# An antibody Fv against an SRPBCC family protein

The surface covered by the binder was a largely hydrophobic patch on an SRPBCC family protein from an Actinomycetes bacterium. It consisted of a loop running into a helix and, beside it, a short turn leading into a strand.

Target sequence: MAELTTGSTEIAAAPDAVMRVLTDFGAYPEWAGVKTAEVRATDATGRPSEVEMTVSQMGFEAAYTLAYDYAPDDGGFSWTTKEATGVVKDVQGSYVLQPDGQGTNVTYELALELTISLPGFLKRQAEKQVISMALEGLKQRVEGT

Starting Fv: VH: QVQLVQSGAEVKKPGESVKVSCKASGYTFTDYYIHWVRQAPGQGLEWMGWIDIGSGSTQYNEKFKGRVTITADKSTSTAYMELSSLRSEDTAVYYCARETEDGYYWGQGTTVTVSS VL: DIQMTQSPSSLSASVGDRVTITCKASQNIIILLAWYQQKPGKAPKLLISSPNILQSGVPSRFSGSGSGTDFTLTISSLQPEDFATYFCQQLFNAPLTFGQGTKVEIK

Structure prediction before any mutation:
């Protein structure tokens, strides 16, 4: 089992406002650091349950389809990999949202499994950078509207 | 402070084995990989492999195919590299190195001389 | 295996000179490259990673740049203590191969 890398941020908005941005996967190319994002399936409540994404960074391309499982009460969601290509073999993670006064504490967890044999500290460093960029982007997206 | 202290110099004959130790201190031993790198006289650096101390999982350079074994003893915070079926071209300085959030830390090196 | 080719293999320079060492990877390694300094009889010392992040305690005259396959280590004003051999290492995929080294001599 891959080790989880974690980061968190405070967002000046209620959990439901944060969740609306997080579940708008079609808009992810505008803030989340992905090239494309397309909803492939929805669950019984109409929320996206499978999303195909592509990433193009520094000459690397990856494509993966993630399966999402939602927490109750705007508490966030987790994902696992349905399929992946390129240097990424598996991507697991979660967003956990907790009310914090008038705002929301957002925790992002990420574990990458790669098709290349990368030193452990670099994989953790890459995970931390992905998390930091995602949390900063989410905060700016939610608060800057 | 982080320290990696390696065992002393070894003189070996072809066909024998050598086991070099690397005692770590100043950090939580199981949190980081230990790598082994060697340097023949007047030559460059050659990566031999690593061990994930926490899981015990290893990765080896196929050049050494079956001759290198990397292990660790968590109770003594010591990593080991054993090289078998020694040849004269295995004469080198052998280094252990630790991954860290601040980069790599190297041991002082262990000279292994293989001569008939 | 990813081949790392350094250039030049050796050089002589005067104190105060700008020194440039290059490292070329046989395939795309993104930014996953480290530079080491090694003085005679000593273990290598990490100078720069990723490939422009200067390690703590390393003088600011050292800098790194590059991405993909082409990487450069620069010493902006060579000092007497910079006499050493310099190595690059790719950290993209095991085996984590090194360049053959560049010996810098002060004249």
């Amino acid at each position: 089992m891959a080790e989880l890398t974690t980061g968190s941020t405070e967002i000046a908005a209620a959990p439901d406002a944060v969740m609306r941005v997080l579940t708008d996967f079609g808009a992810y190319p505008e803030w989340a650091g992905v090239k494309t994002a397309e909803v492939r399936a929805t669950d019984a409540t109409g929320r996206p349950s499978e999303v195909e994404m592509t990433v193009s960074q520094m000459g690397f391309e990856a494509a993966y389809t993630l399966a999402y499982d939602y927490a109750p009460d705007d508490g966030g969601f987790s994902w696992t990999t349905k399929e992946a290509t390129g240097v990424v073999k598996d991507v697991q993670g979660s967003y956990v949202l907790q009310p914090d006064g008038q705002g929301t504490n957002v925790t992002y967890e990420l574990a990458l499994e790669l098709t290349i044999s990368l030193p452990g500290f670099l994989k953790r460093q890459a995970e931390k950078q992905v998390i930091s960029m995602a949390l900063e982007g989410l905060k700016q997206r939610v608060e800057g509207t | 402070q982080v320290q990696l202290v390696q065992s002393g110099a070894e003189v070996k004959k072809p066909g024998e084995s050598v086991k070099v130790s690397c005692k770590a201190s100043g950090y939580t031993f199981t949190d980081y990989y230990i790598h082994w790198v060697r340097q023949a006289p007047g030559q460059g650096l050659e990566w031999m492999g690593w061990i994930d101390i926490g899981s015990g999982s290893t990765q080896y350079n196929e050049k050494f195919k079956g001759r290198v074994t990397i292990t660790a003893d968590k109770s003594t915070s010591t990593a080991y590299m054993e090289l078998s079926s020694l040849r004269s071209e295995d004469t080198a300085v052998y280094y252990c190195a630790r991954e860290t959030e601040d980069g790599y830390y190297w041991g002082q090196g262990t000279t292994v001389t293989v001569s008939s | 295996d990813i081949q790392m080719t350094q250039s030049p293999s050796s050089l002589s320079a005067s104190v105060g000179d700008r020194v440039t060492i290059t490292c070329k990877a046989s395939q795309n390694i993104i930014i996953l490259l480290a530079w080491y300094q090694q003085k005679p009889g000593k273990a290598p010392k990490l100078l720069i990673s990723s490939p422009n992040i200067l390690q703590s305690g390393v003088p600011s005259r050292f800098s790194g740049s590059g991405s993909g396959t082409d990487f450069t280590l620069t010493i902006s004003s060579l000092q007497p203590e910079d006499f050493a051999t310099y190595f690059c290492q790719q950290l993209f995929n095991a085996p984590l191969t090194f360049g053959q080294g560049t010996k810098v001599e002060i004249k």

Every structure here was predicted and every binding outcome inferred from those models, with nothing measured. Binder residues are marked VH or VL and numbered sequentially along each chain; unmarked residues belong to the target.

Initially, VL CDR3 and VH W50 held the loop from I116 to P119. VH Y33, VH E99 and VH Y104 met the start of the helix at G120 and F121, while VL CDR1 reached M58, F60 and L122. This Fv served as the current lead until a design surpassed it.

## The loop from I116 to P119

VL L91->F + VL N93->S was predicted to weaken binding greatly. VL L91 had rested against P119 and L122, while VL N93 had touched I116 and hydrogen-bonded to the S117 backbone. The variant gave no reliable pose, and this design could not separate the two mutations.

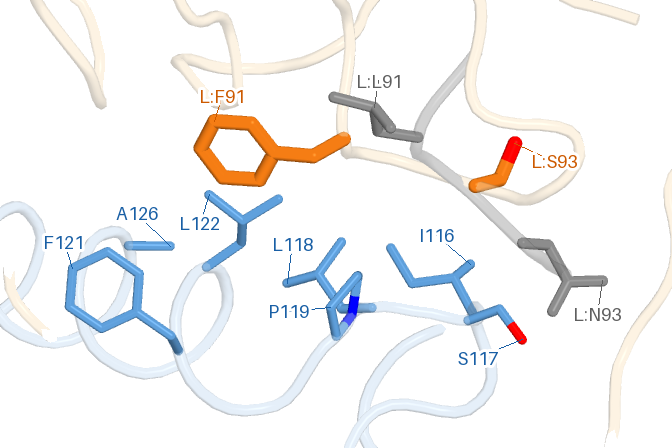
VL L91->F + VL N93->S near I116, S117, P119 and L122, with old side chains gray, new ones orange and target residues blue. In every panel, a dashed line is a polar contact in that particular model; only those that persist from model to model count as bonds in the text.

VH W50->L was far inferior by the score. The tryptophan had spanned S117, L118 and P119, and without it the Fv could not be placed with confidence. Leucine is also hydrophobic, but probably lacked the broad, flat face needed to cover this stretch.

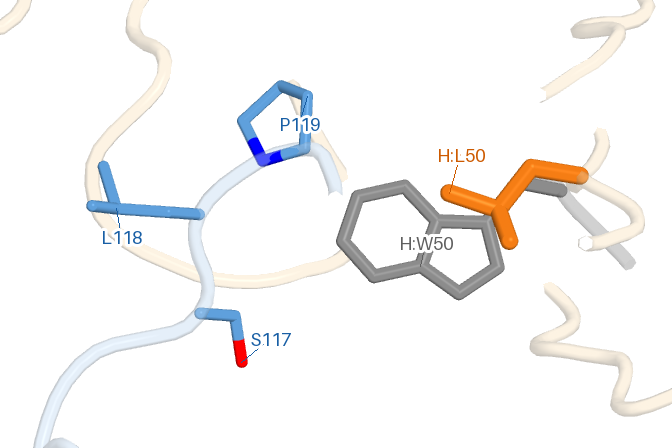
VH W50->L beside S117, L118 and P119.

## Around F60 and the start of the helix

VL I30->F left predicted binding about the same. The ring lay against F60 as the isoleucine had, and VL L91 lost its contact with L122. The added bulk found no new partner and was not kept.

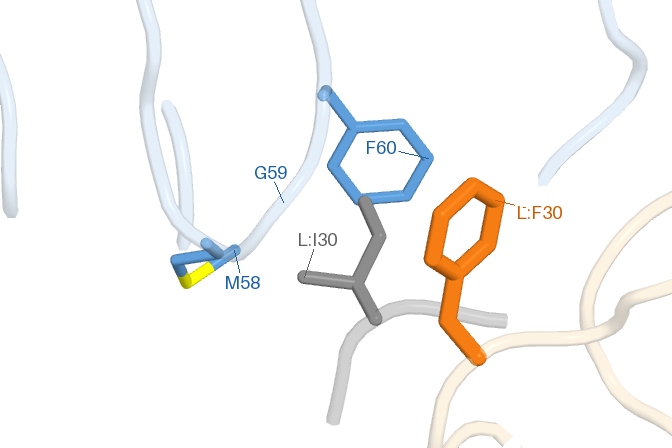
VL I30->F beside M58, G59 and F60.

VL F92->Y was predicted to strengthen binding, and this design became the current lead. Both rings leaned on I116, so the contacts did not explain the gain. A hydroxyl may simply have suited a partly exposed position.

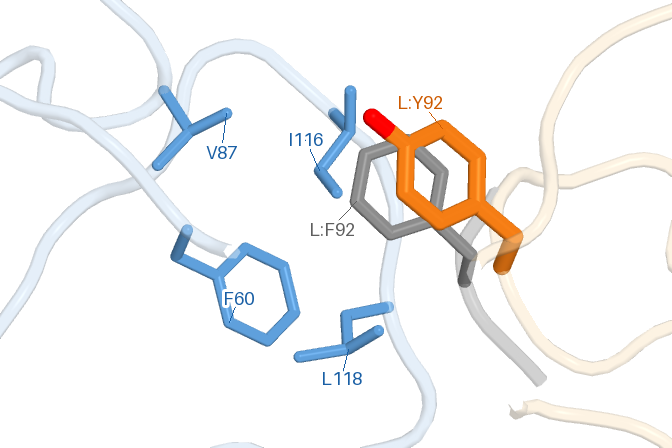
VL F92->Y with F60, V87, I116 and L118.

VH Y33->E + VL L32->Y was superior by the score, and both mutations joined VL Y92 in the current lead. Where VH Y33 had only touched G120, the glutamate hydrogen-bonded to its backbone and contacted P119. A carboxylate generally suits the start of a helix, where backbone NH groups lack partners. VL Y32 kept the leucine's contact with L122 and extended to F60 and L118, bridging the two halves of the patch.

Elsewhere, VH Y32 reached F121 and VH H35 reached P119, while VH E99 lost its hydrogen bond to G120 and VL L91 parted from P119. Neither mutation was tried alone, so the credit belonged to the pair.

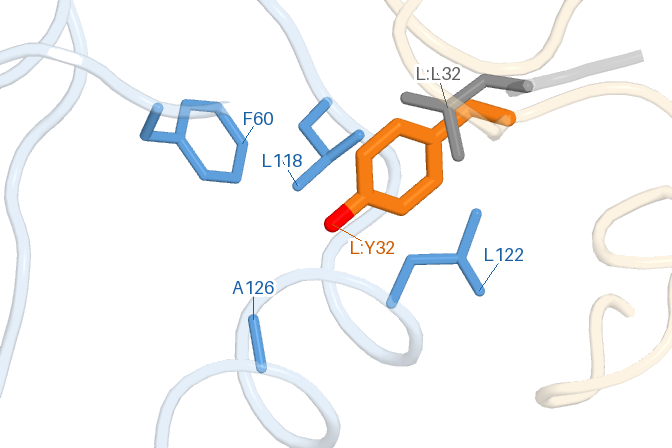
VL L32->Y among F60, L118, L122 and A126.

On this new background, VL I30->F made no appreciable difference to the score. The isoleucine had touched G59 and F60, whereas the ring met G59 and E61, and VL Y32 gained a hydrogen bond to the M58 backbone. The changes may have offset each other, and the current lead stood.

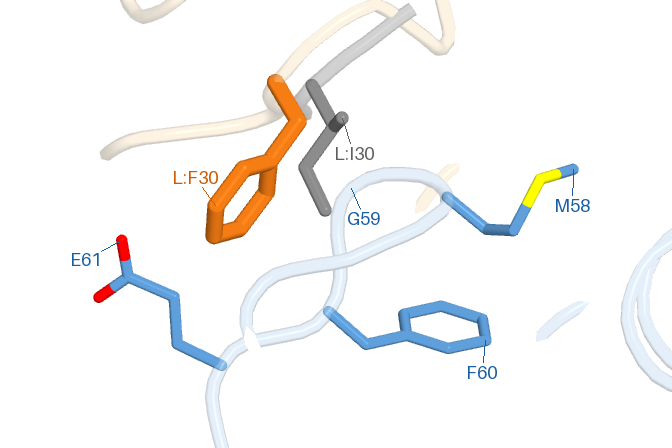
VL I30->F alongside M58, G59, F60 and E61.

## The L118, P119 and L122 surface

Predicted binding fell sharply with VL Y32->R + VL L96->P. The tyrosine had covered F60, L118 and L122, and the leucine had contacted P119; no dependable pose remained. Arginine would bring charge onto a nonpolar surface and proline could distort VL CDR3, so either might have been responsible.

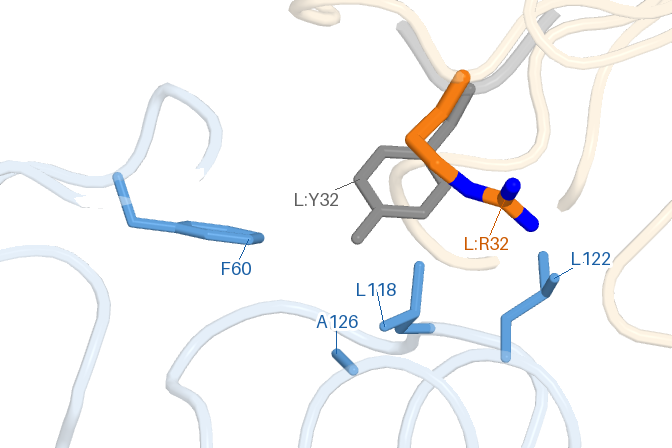
VL Y32->R laid onto the earlier design's pose, near F60, L118 and L122.

VH E33->L + VH E101->L was far inferior to the current lead by the score. VH E33 had engaged P119 and the G120 backbone, and VH E101 had lain against F121 and Q125. The new complex was too uncertain to read. A leucine side chain cannot make the hydrogen bond to G120, a plausible cost, although the second mutation may also have mattered.

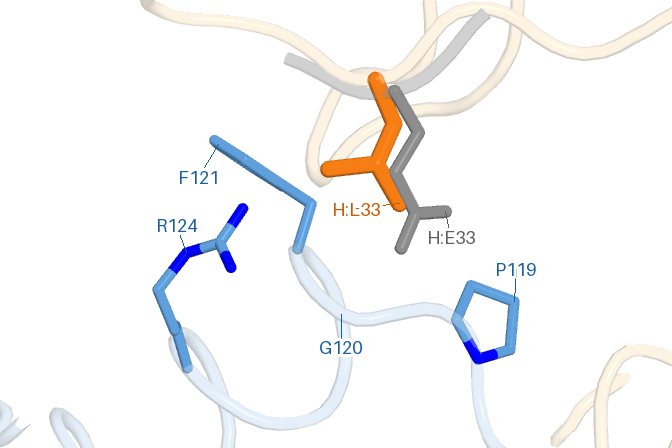
VH E33->L laid onto the earlier design's pose, near P119, G120, F121 and R124.

VL Y32->E + VL Y92->I was predicted to weaken binding severely. In the current lead both rings touched F60, with VL Y32 also on L118 and L122 and VL Y92 on I116. No trustworthy pose emerged, perhaps because aromatic cover was removed just as a charge arrived among hydrophobic residues.

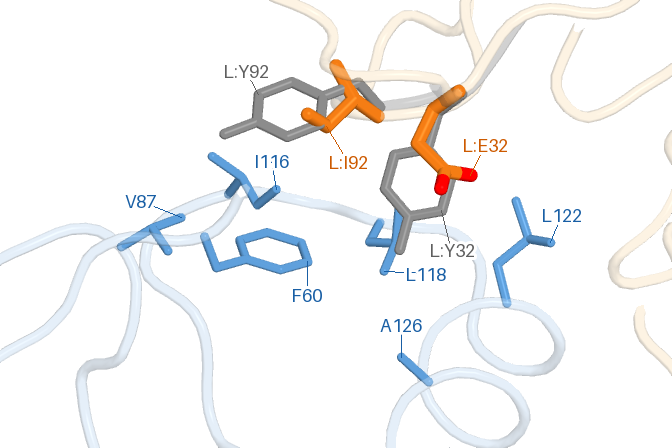
VL Y32->E + VL Y92->I laid onto the earlier design's pose, near F60, I116, L118 and L122.

By the score, VL L91->G + VL Y92->F was much inferior. VL L91 had contacted L122, and VL Y92 had contacted F60 and I116; their replacements could not be placed reliably. Earlier designs had docked with VL F92, so suspicion fell more on the glycine, which removes a side chain and loosens the backbone, though it was not tested alone.

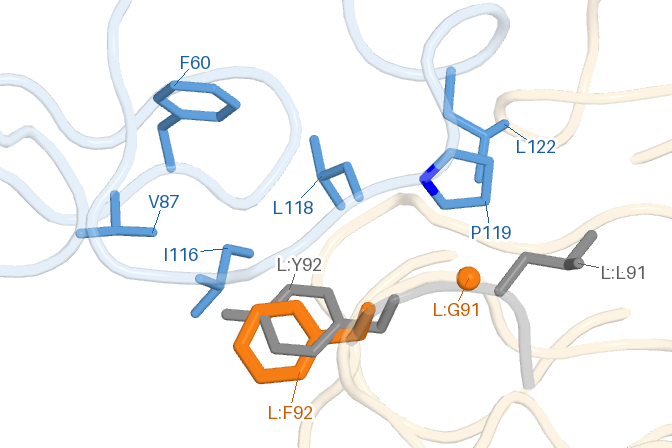
VL L91->G + VL Y92->F near F60, I116, P119 and L122.

## I116 and the S117 backbone

VL N93->S alone was predicted to weaken binding. Serine preserved both the I116 contact and the hydrogen bond to the S117 backbone. VH Q59 even gained a hydrogen bond to S117, and VL I30 reached M58, so the contacts did not account for the decline.

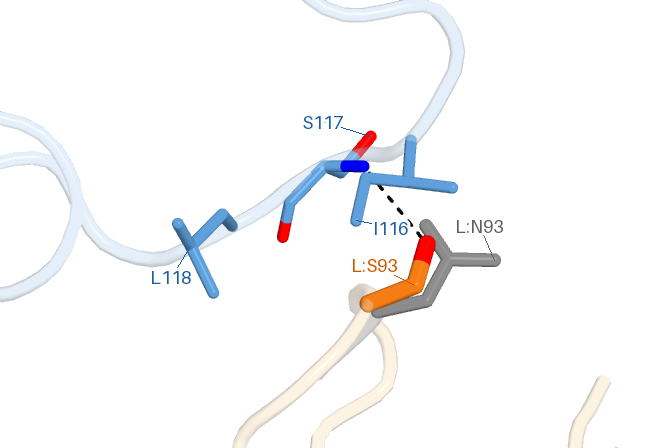
VL N93->S beside I116, S117 and L118.

VL N93->F proved far inferior by the score. The asparagine's hold on I116 and S117 gave way to an unresolved pose. Phenylalanine has no side-chain group to make that hydrogen bond and may have crowded the loop.

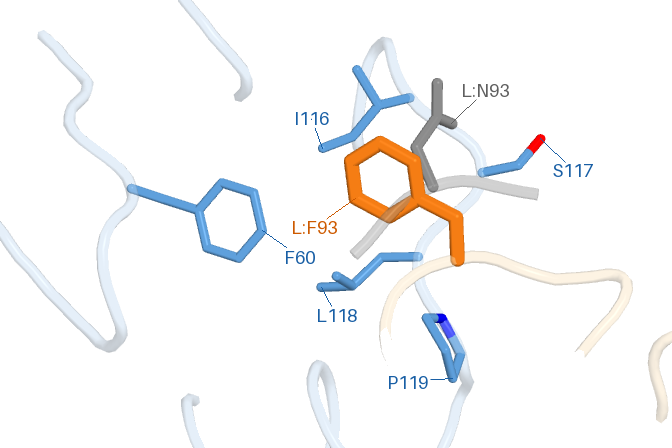
VL N93->F with F60 and the loop from I116 to P119.

With VL N93->G, predicted binding also weakened greatly, and the model settled on no credible complex. Glycine offered no side chain to I116 or S117. Taken together, the substitutions suggested that this position needed a compact polar group, with asparagine fitting better than serine.

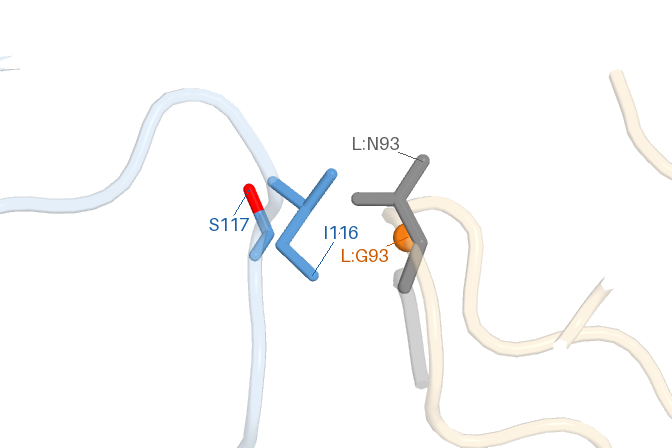
VL N93->G beside I116 and S117.

## The VL contacts around M58 to E61

VL Y32->G + VL Y92->D was greatly inferior by the score. It removed the rings that had covered F60, I116, L118 and L122, and left the binding mode uncertain. As with the earlier mutations at this pair of positions, lost packing and a charge near nonpolar residues were likely causes.

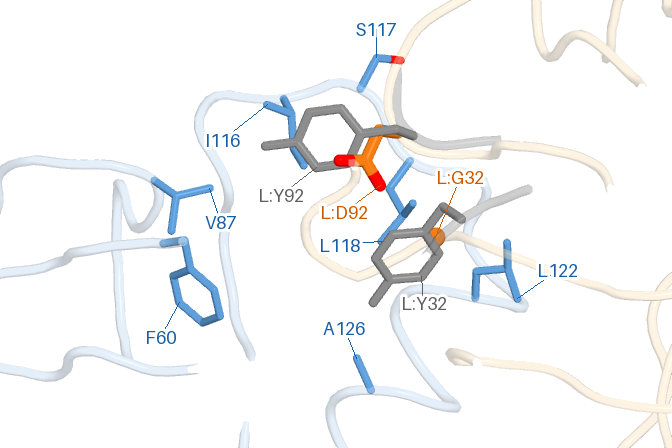
VL Y32->G + VL Y92->D near F60, I116, L118 and L122.

VL I30->F + VL I31->F was predicted to strengthen binding, and both mutations were kept. VL I31 had made no consistent contact, whereas VL F31 lay against M58. VL F30 touched G59 and E61 in place of G59 and F60. VL Y32 traded F60 for contact with M58 and a hydrogen bond to its backbone, VL Y92 hydrogen-bonded to the G59 backbone, and VL L91 left L122.

VL I30->F alone had been neutral on the same lead, despite also producing the hydrogen bond to M58. The gain therefore appeared to depend on VL F31, either by itself or together with VL F30.

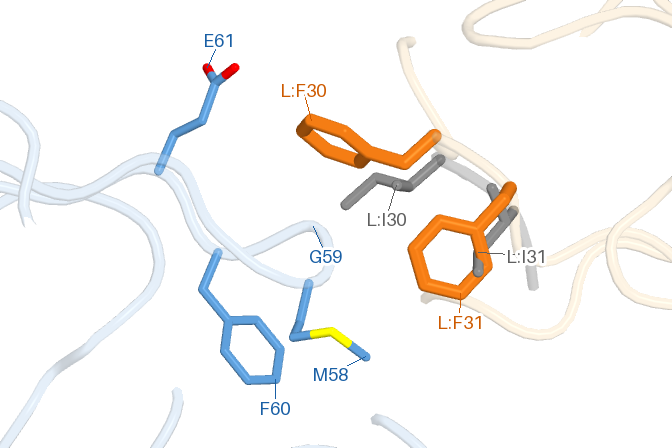
VL I30->F + VL I31->F alongside M58, G59, F60 and E61.

## The interface as a whole

That design was the best overall, far superior to the start by the score and with a confidently predicted interface. It carried VH Y33->E + VL I30->F + VL I31->F + VL L32->Y + VL F92->Y.

Its sequence: VH: QVQLVQSGAEVKKPGESVKVSCKASGYTFTDYEIHWVRQAPGQGLEWMGWIDIGSGSTQYNEKFKGRVTITADKSTSTAYMELSSLRSEDTAVYYCARETEDGYYWGQGTTVTVSS VL: DIQMTQSPSSLSASVGDRVTITCKASQNIFFYLAWYQQKPGKAPKLLISSPNILQSGVPSRFSGSGSGTDFTLTISSLQPEDFATYFCQQLYNAPLTFGQGTKVEIK

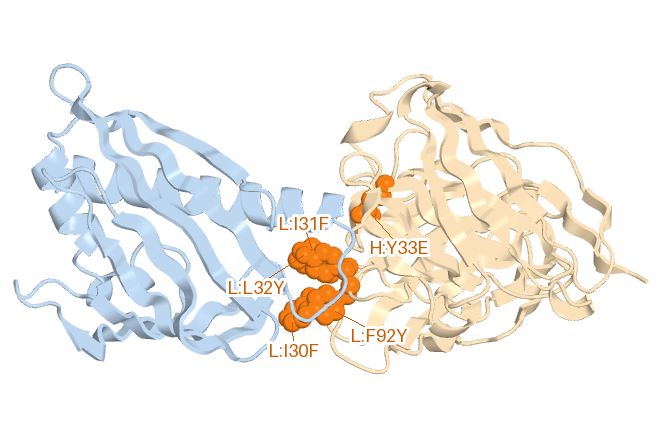
The whole final complex, with the target pale blue, the binder pale orange and side chains that differ from the start as orange spheres.

The predictions favored aromatic cover for the hydrophobic patch: tryptophan at VH 50 over S117 to P119, tyrosine at VL 32 across M58, L118 and L122, tyrosine at VL 92 on I116, and phenylalanine at VL 31 on M58, in the company of VL F30.

They also favored polar groups facing exposed target backbone: glutamate at VH 33 for G120, asparagine at VL 93 for S117, and the two VL tyrosines for M58 and G59. The best design retained the backbone bond from VL A94 to S117 and the leucines at VL 91 and VL 96.

The clearest changes to avoid were shrinking VH W50 to leucine and replacing VL N93. With evidence only from paired mutations, the predictions also disfavored charged or smaller aliphatic replacements for the VL tyrosines, glycine or proline in these VL loops, a ring at VL 91, and leucines in place of VH E33 and VH E101.